User: The target is a bacterial YraN family protein: MNMKNLYLYGKLFTEDFFTNMKNLGKITESIAEKFLIKNGYKILEKNYWLKRYGEIDIIAKKDKIYYFYEVKALKENSIFDPSIHYSSQKKKRLEKLVLYYTNKHNIDEYIRGLITIKIGKKIKIKKYENV
The starting nanobody, numbered sequentially, is: QVQLVESGGGSVQAGGSLRLSCAASGSRGIMNTAGWYRQAPGKQRELVAAISTSGITVYADFVKGRFTISRDNAKNTVYLQMNSLKPEDTAVYYCKADNRISPNTPLWRAYWGQGTQVTVSS

Reply: All structures and binding outcomes here are computational predictions, not measurements.

User: What happens with threonine in place of the nanobody's Val58, aspartate in place of Arg100 and Asn104, and glutamine in place of Leu107?

Reply: Val58 rests on the target's Tyr53 and Leu99, and Leu107 on its Ile65, Glu109 and Ile111. Arg100 hydrogen-bonds to target Asn130 and Val131, while Asn104 grazes Asn130. The swaps are predicted to impair binding severely, leaving no reliable pose. Making hydrophobic contacts polar may be responsible.

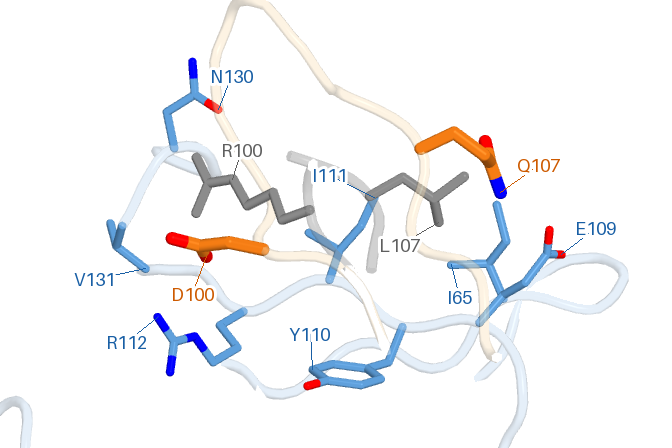
Glutamine in place of Leu107 and aspartate in place of Arg100, overlaid on the parent pose near target Ile111 and Asn130, with old side chains gray, new ones orange and target residues blue. Only one of the repeated predictions is pictured each time, with dashes for its possible hydrogen bonds; the discussion ignores those that don't recur across predictions.

User: What about serine in place of Thr33 and arginine in place of Ser54?

Reply: Thr33 contacts the target's Leu99, and Ser54 hydrogen-bonds to its Glu95. The modelled interface deteriorates. Ser33 only brushes Leu99, and Arg54 sits near target Lys91 with no salt bridge, probably meeting repulsion. The parent sequence stays.

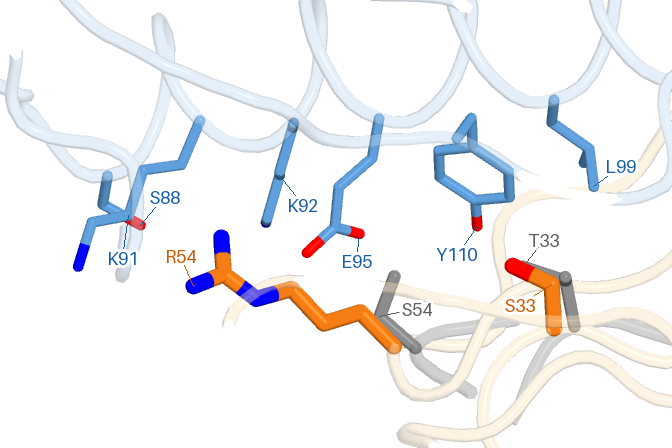
Arginine in place of Ser54 and serine in place of Thr33, near target Lys91, Glu95 and Leu99.

User: Suppose arginine in place of Ser54 comes with methionine in place of Ala34, tyrosine in place of Ile56 and alanine in place of Asp98?

Reply: Ser54 bonds to target Glu95, Ile56 lies against target Lys92 and Lys96, and Asp98 hydrogen-bonds to target Tyr110. Ala34 has no steady contact. This variant is predicted to bind more tightly and becomes the parent sequence. Arg54 now forms a salt bridge with Glu95, and Tyr56 lies against Lys96. Arginine's value may depend on its neighbours, though no swap is isolated.

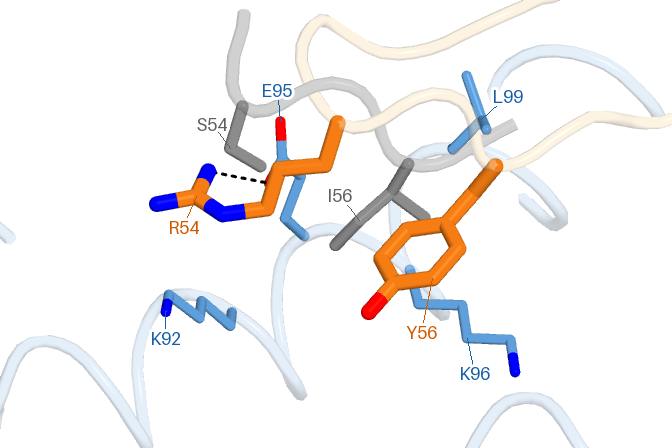
Tyrosine in place of Ile56 and arginine in place of Ser54, beside target Lys92, Glu95 and Lys96.

User: And serine in place of Arg100, with asparagine in place of Arg109?

Reply: Arg100 bonds to the target's Asn130 and Val131, and Arg109 pairs with its Glu109. The modelled interface deteriorates sharply, with no credible pose, so both arginines stay. Neutral asparagine cannot reproduce the salt bridge, a plausible cause.

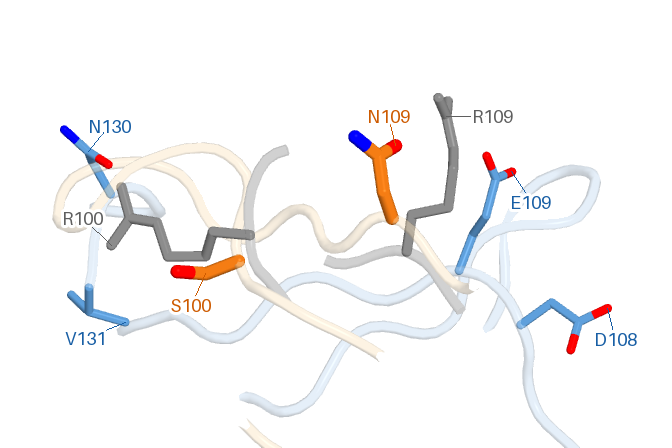
Asparagine in place of Arg109 and serine in place of Arg100, overlaid on the parent pose near target Glu109 and Asn130.

User: How does glycine in place of both Ser52 and Asn104 fare?

Reply: Ser52 skims the target's Glu95 and Leu99, and Asn104 its Asn130. Binding is predicted to weaken, and the pair is dropped. The glycines make only faint contact, and Arg54 loses its salt bridge to Glu95, perhaps because the loop becomes more flexible.

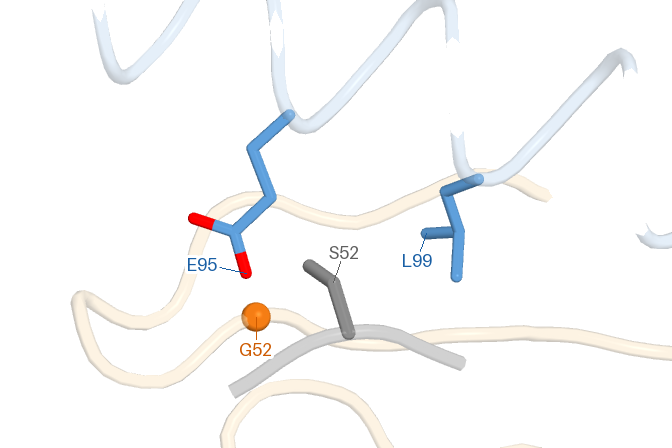
Glycine in place of Ser52, near target Glu95 and Leu99.

User: What about serine in place of Thr33, with tyrosine in place of Trp108?

Reply: Thr33 touches target Leu99. Trp108, in CDR3, pairs backbones with target Tyr110 and lies against both it and Arg112. The modelled interface improves, and both swaps join the parent sequence. Tyr108 keeps those contacts and adds a hydrogen bond to Arg112, which may explain the gain. Ser33 scarcely reaches Leu99, but the binder's Asn32 now bonds to Tyr110.

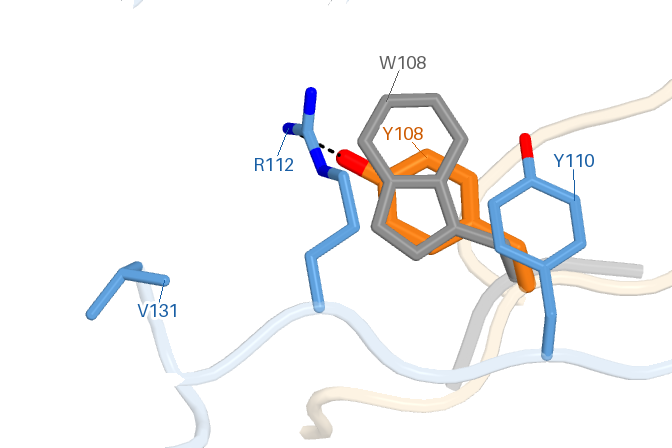
Tyrosine in place of Trp108, beside target Tyr110 and Arg112.

User: What follows from glutamate in place of Asn32 and leucine in place of Arg100?

Reply: Asn32 hydrogen-bonds to the target's Tyr110, and Arg100 to its Asn130. Predicted binding is essentially unchanged, so the parent sequence stands. Glu32 forms a salt bridge with target Arg112, although near the like-charged Glu95, while Leu100 has no lasting contact. Gain and loss may cancel, and Arg100 appears replaceable here.

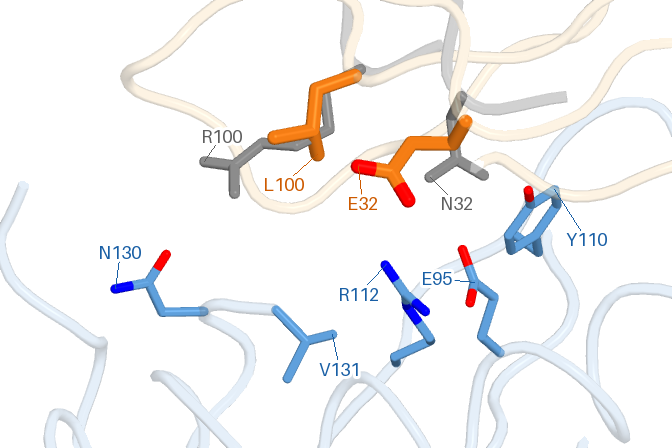
Glutamate in place of Asn32 and leucine in place of Arg100, near target Arg112 and Asn130.

User: How about leucine in place of Ala50, valine in place of Thr105, and methionine in place of Arg100 and Tyr108?

Reply: Ala50 sits against target Asn103, Thr105 grazes target Asn130, and Arg100 bonds to it. Tyr108 engages target Tyr110 and Arg112. The set is predicted to impair binding greatly and is discarded, with no dependable pose emerging. Leucine may crowd the target's helix, and methionine lacks tyrosine's ring and hydroxyl.

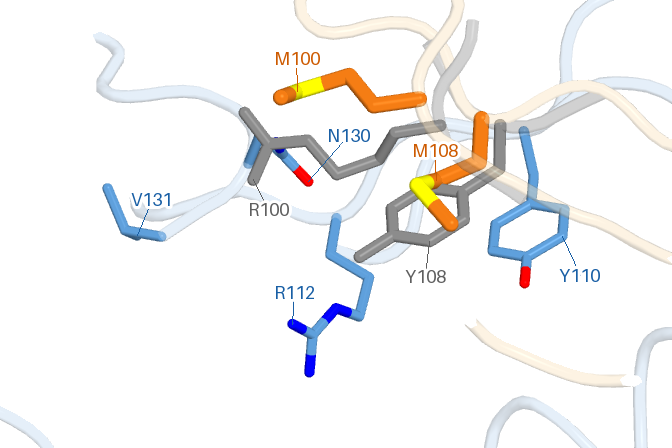
Methionine in place of Tyr108 and Arg100, near target Tyr110, Arg112 and Asn130.

User: And leucine in place of Asn32, tyrosine in place of Ser33, lysine in place of Arg100 and tryptophan in place of Tyr108?

Reply: Asn32 and Tyr108 contact the target's Tyr110, with Tyr108 also holding Arg112. Ser33 brushes target Leu99, and Arg100 bonds to target Asn130. This variant is predicted to bind far more weakly, without a settled pose, and is set aside. Tryptophan fit in earlier designs, so suspicion falls more on bulky Tyr33 or nonpolar Leu32.

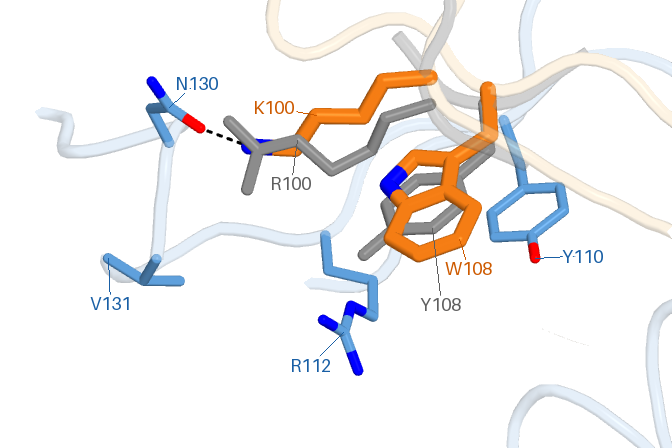
Tryptophan in place of Tyr108 and lysine in place of Arg100, near target Arg112 and Asn130.

User: What if a round puts leucine in place of Ser52, isoleucine in place of Thr53, glycine in place of Arg100 and phenylalanine in place of Tyr108?

Reply: Ser52 nestles against target Glu95 and Leu99, and Thr53 skims Glu95. Arg100 and Tyr108 bond to target Asn130 and Arg112, respectively. The modelled interface deteriorates drastically, with no trustworthy pose, so nothing carries forward. Leu52 could be too large, and glycine could loosen CDR3. Phenylalanine's missing hydroxyl seems insufficient explanation, since tryptophan lacks it too.

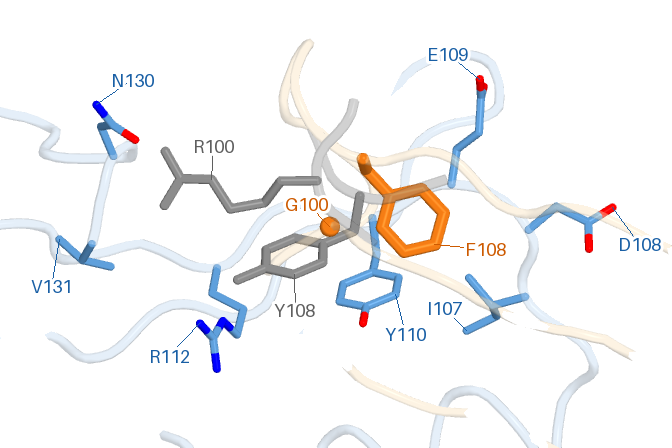
Phenylalanine in place of Tyr108 and glycine in place of Arg100, overlaid on the parent pose near target Arg112 and Asn130.

User: What about glutamate in place of Asn32, with serine in place of Thr105?

Reply: Asn32 bonds to the target's Tyr110, and Thr105 just reaches its Asn130. The pair is predicted to improve binding and enters the parent sequence. Glu32 again pairs with target Arg112, this time with the binder's Arg100 retained. Ser105 remains peripheral, so the salt bridge is the likelier contributor.

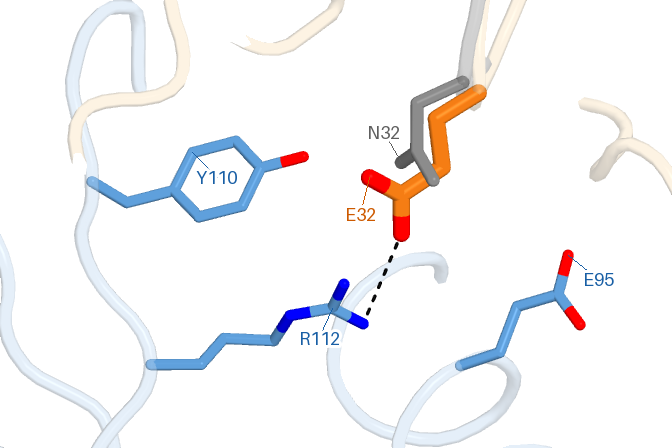
Glutamate in place of Asn32, near target Glu95, Tyr110 and Arg112.

User: And valine in place of Glu32, with glutamate in place of Pro106?

Reply: Glu32 pairs with target Arg112, and Pro106 rests on target Ile111 and Glu129. Much weaker binding is predicted, so neither swap is kept. Val32 loses the salt bridge and merely brushes target Tyr110. Glu106 gains a backbone bond to target Asn130 but leaves Ile111 and sits near Glu129, where like charges probably repel.

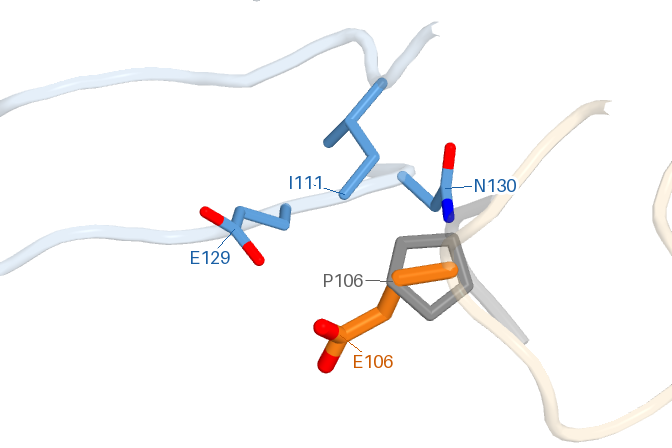
Glutamate in place of Pro106, near target Ile111, Glu129 and Asn130.

User: How does arginine in place of Tyr56 do, with histidine in place of Thr57?

Reply: Tyr56 lies along the target's Glu95 and Lys96, and Thr57's backbone bonds to its Tyr53. The modelled interface deteriorates severely and no convincing pose remains, so the parent sequence holds. Another positive charge beside this lysine-rich helix may be unfavorable, though histidine could contribute.

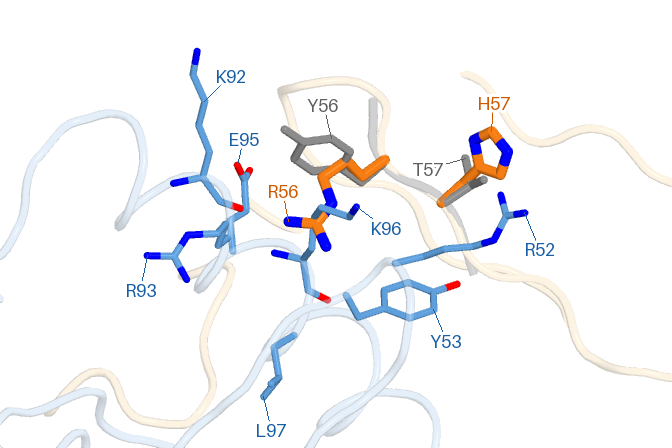
Arginine in place of Tyr56 and histidine in place of Thr57, overlaid on the parent pose near target Tyr53 and Lys96.

User: What about isoleucine in place of Val58 and Arg109, and phenylalanine in place of Arg100 and Leu107?

Reply: Val58 fits against target Tyr53, Leu99 and Tyr100, and Leu107 against target Ile65, Glu109 and Ile111. Arg109 pairs with Glu109, and Arg100 bonds to target Asn130 and Val131. These swaps are predicted to impair binding heavily and are dropped, with no reliable pose. Larger side chains may overfill the hydrophobic patches, and Ile109 cannot form a salt bridge.

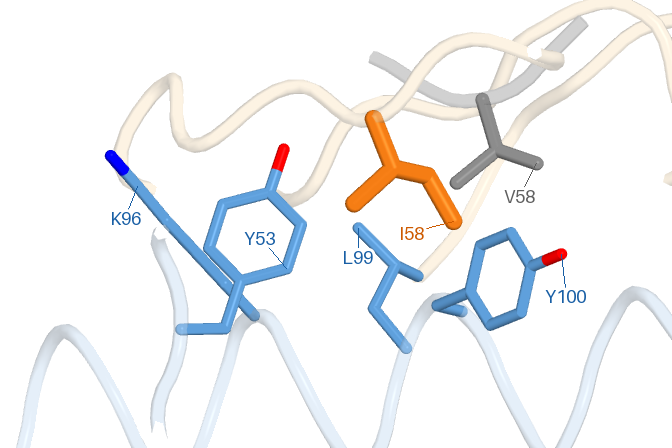
Isoleucine in place of Val58, near target Tyr53, Leu99 and Tyr100.

User: And proline in place of Ala98, with tryptophan in place of Tyr108?

Reply: Ala98 grazes target Tyr110, while Tyr108 contacts it and bonds to target Arg112. The modelled interface is about as good as before, so the parent sequence remains. Pro98 presses against Tyr110, and Trp108 keeps the packing and backbone pairing but loses the Arg112 bond. These changes may offset each other.

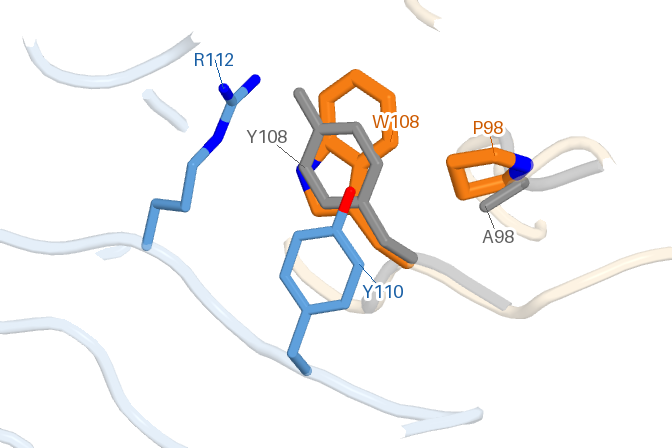
Tryptophan in place of Tyr108 and proline in place of Ala98, beside target Tyr110 and Arg112.

User: Which design comes out best?

Reply: The one carrying Glu32, Ser33, Met34, Arg54, Tyr56, Ala98, Ser105 and Tyr108 has a confidently modelled interface and is predicted to bind far more tightly than the start: QVQLVESGGGSVQAGGSLRLSCAASGSRGIMESMGWYRQAPGKQRELVAAISTRGYTVYADFVKGRFTISRDNAKNTVYLQMNSLKPEDTAVYYCKAANRISPNSPLYRAYWGQGTQVTVSS

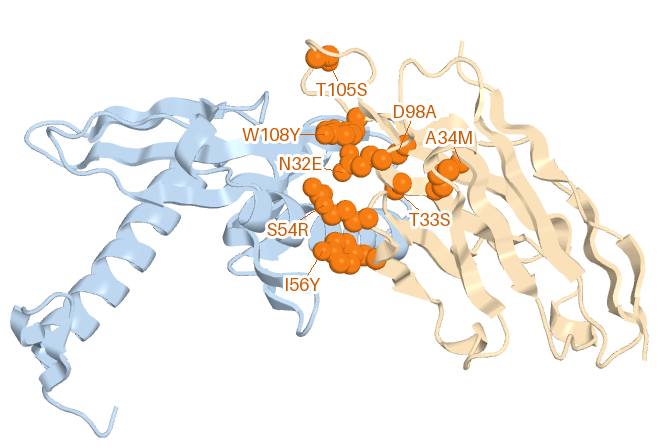
The final complex, with the target pale blue, the binder pale orange and side chains that differ from the start as orange spheres.

User: What does this target want from a binder?

Reply: The predictions favor CDR3 pairing backbones with the target's Asp108 and Tyr110, with tyrosine or tryptophan at binder position 108. They favor complementary charges: binder Glu32 for target Arg112, Arg109 for Glu109, and Arg54 for Glu95 where its neighbours allow.

Binder Val58, Pro106 and Leu107 supply compact hydrophobic contacts. Along the target's helix, the models favor Tyr56 against Lys96, small residues at binder positions 33, 50 and 52, and framework Tyr37 bonding to Asn103. Binder Arg100 is a useful but apparently replaceable partner for Asn130.

The predictions disfavor extra bulk at the snug positions, polar replacements for the hydrophobic contacts, broken salt bridges, and added like charges near target Lys96 or Glu129. Because the swaps come in groups, each preference remains an inference.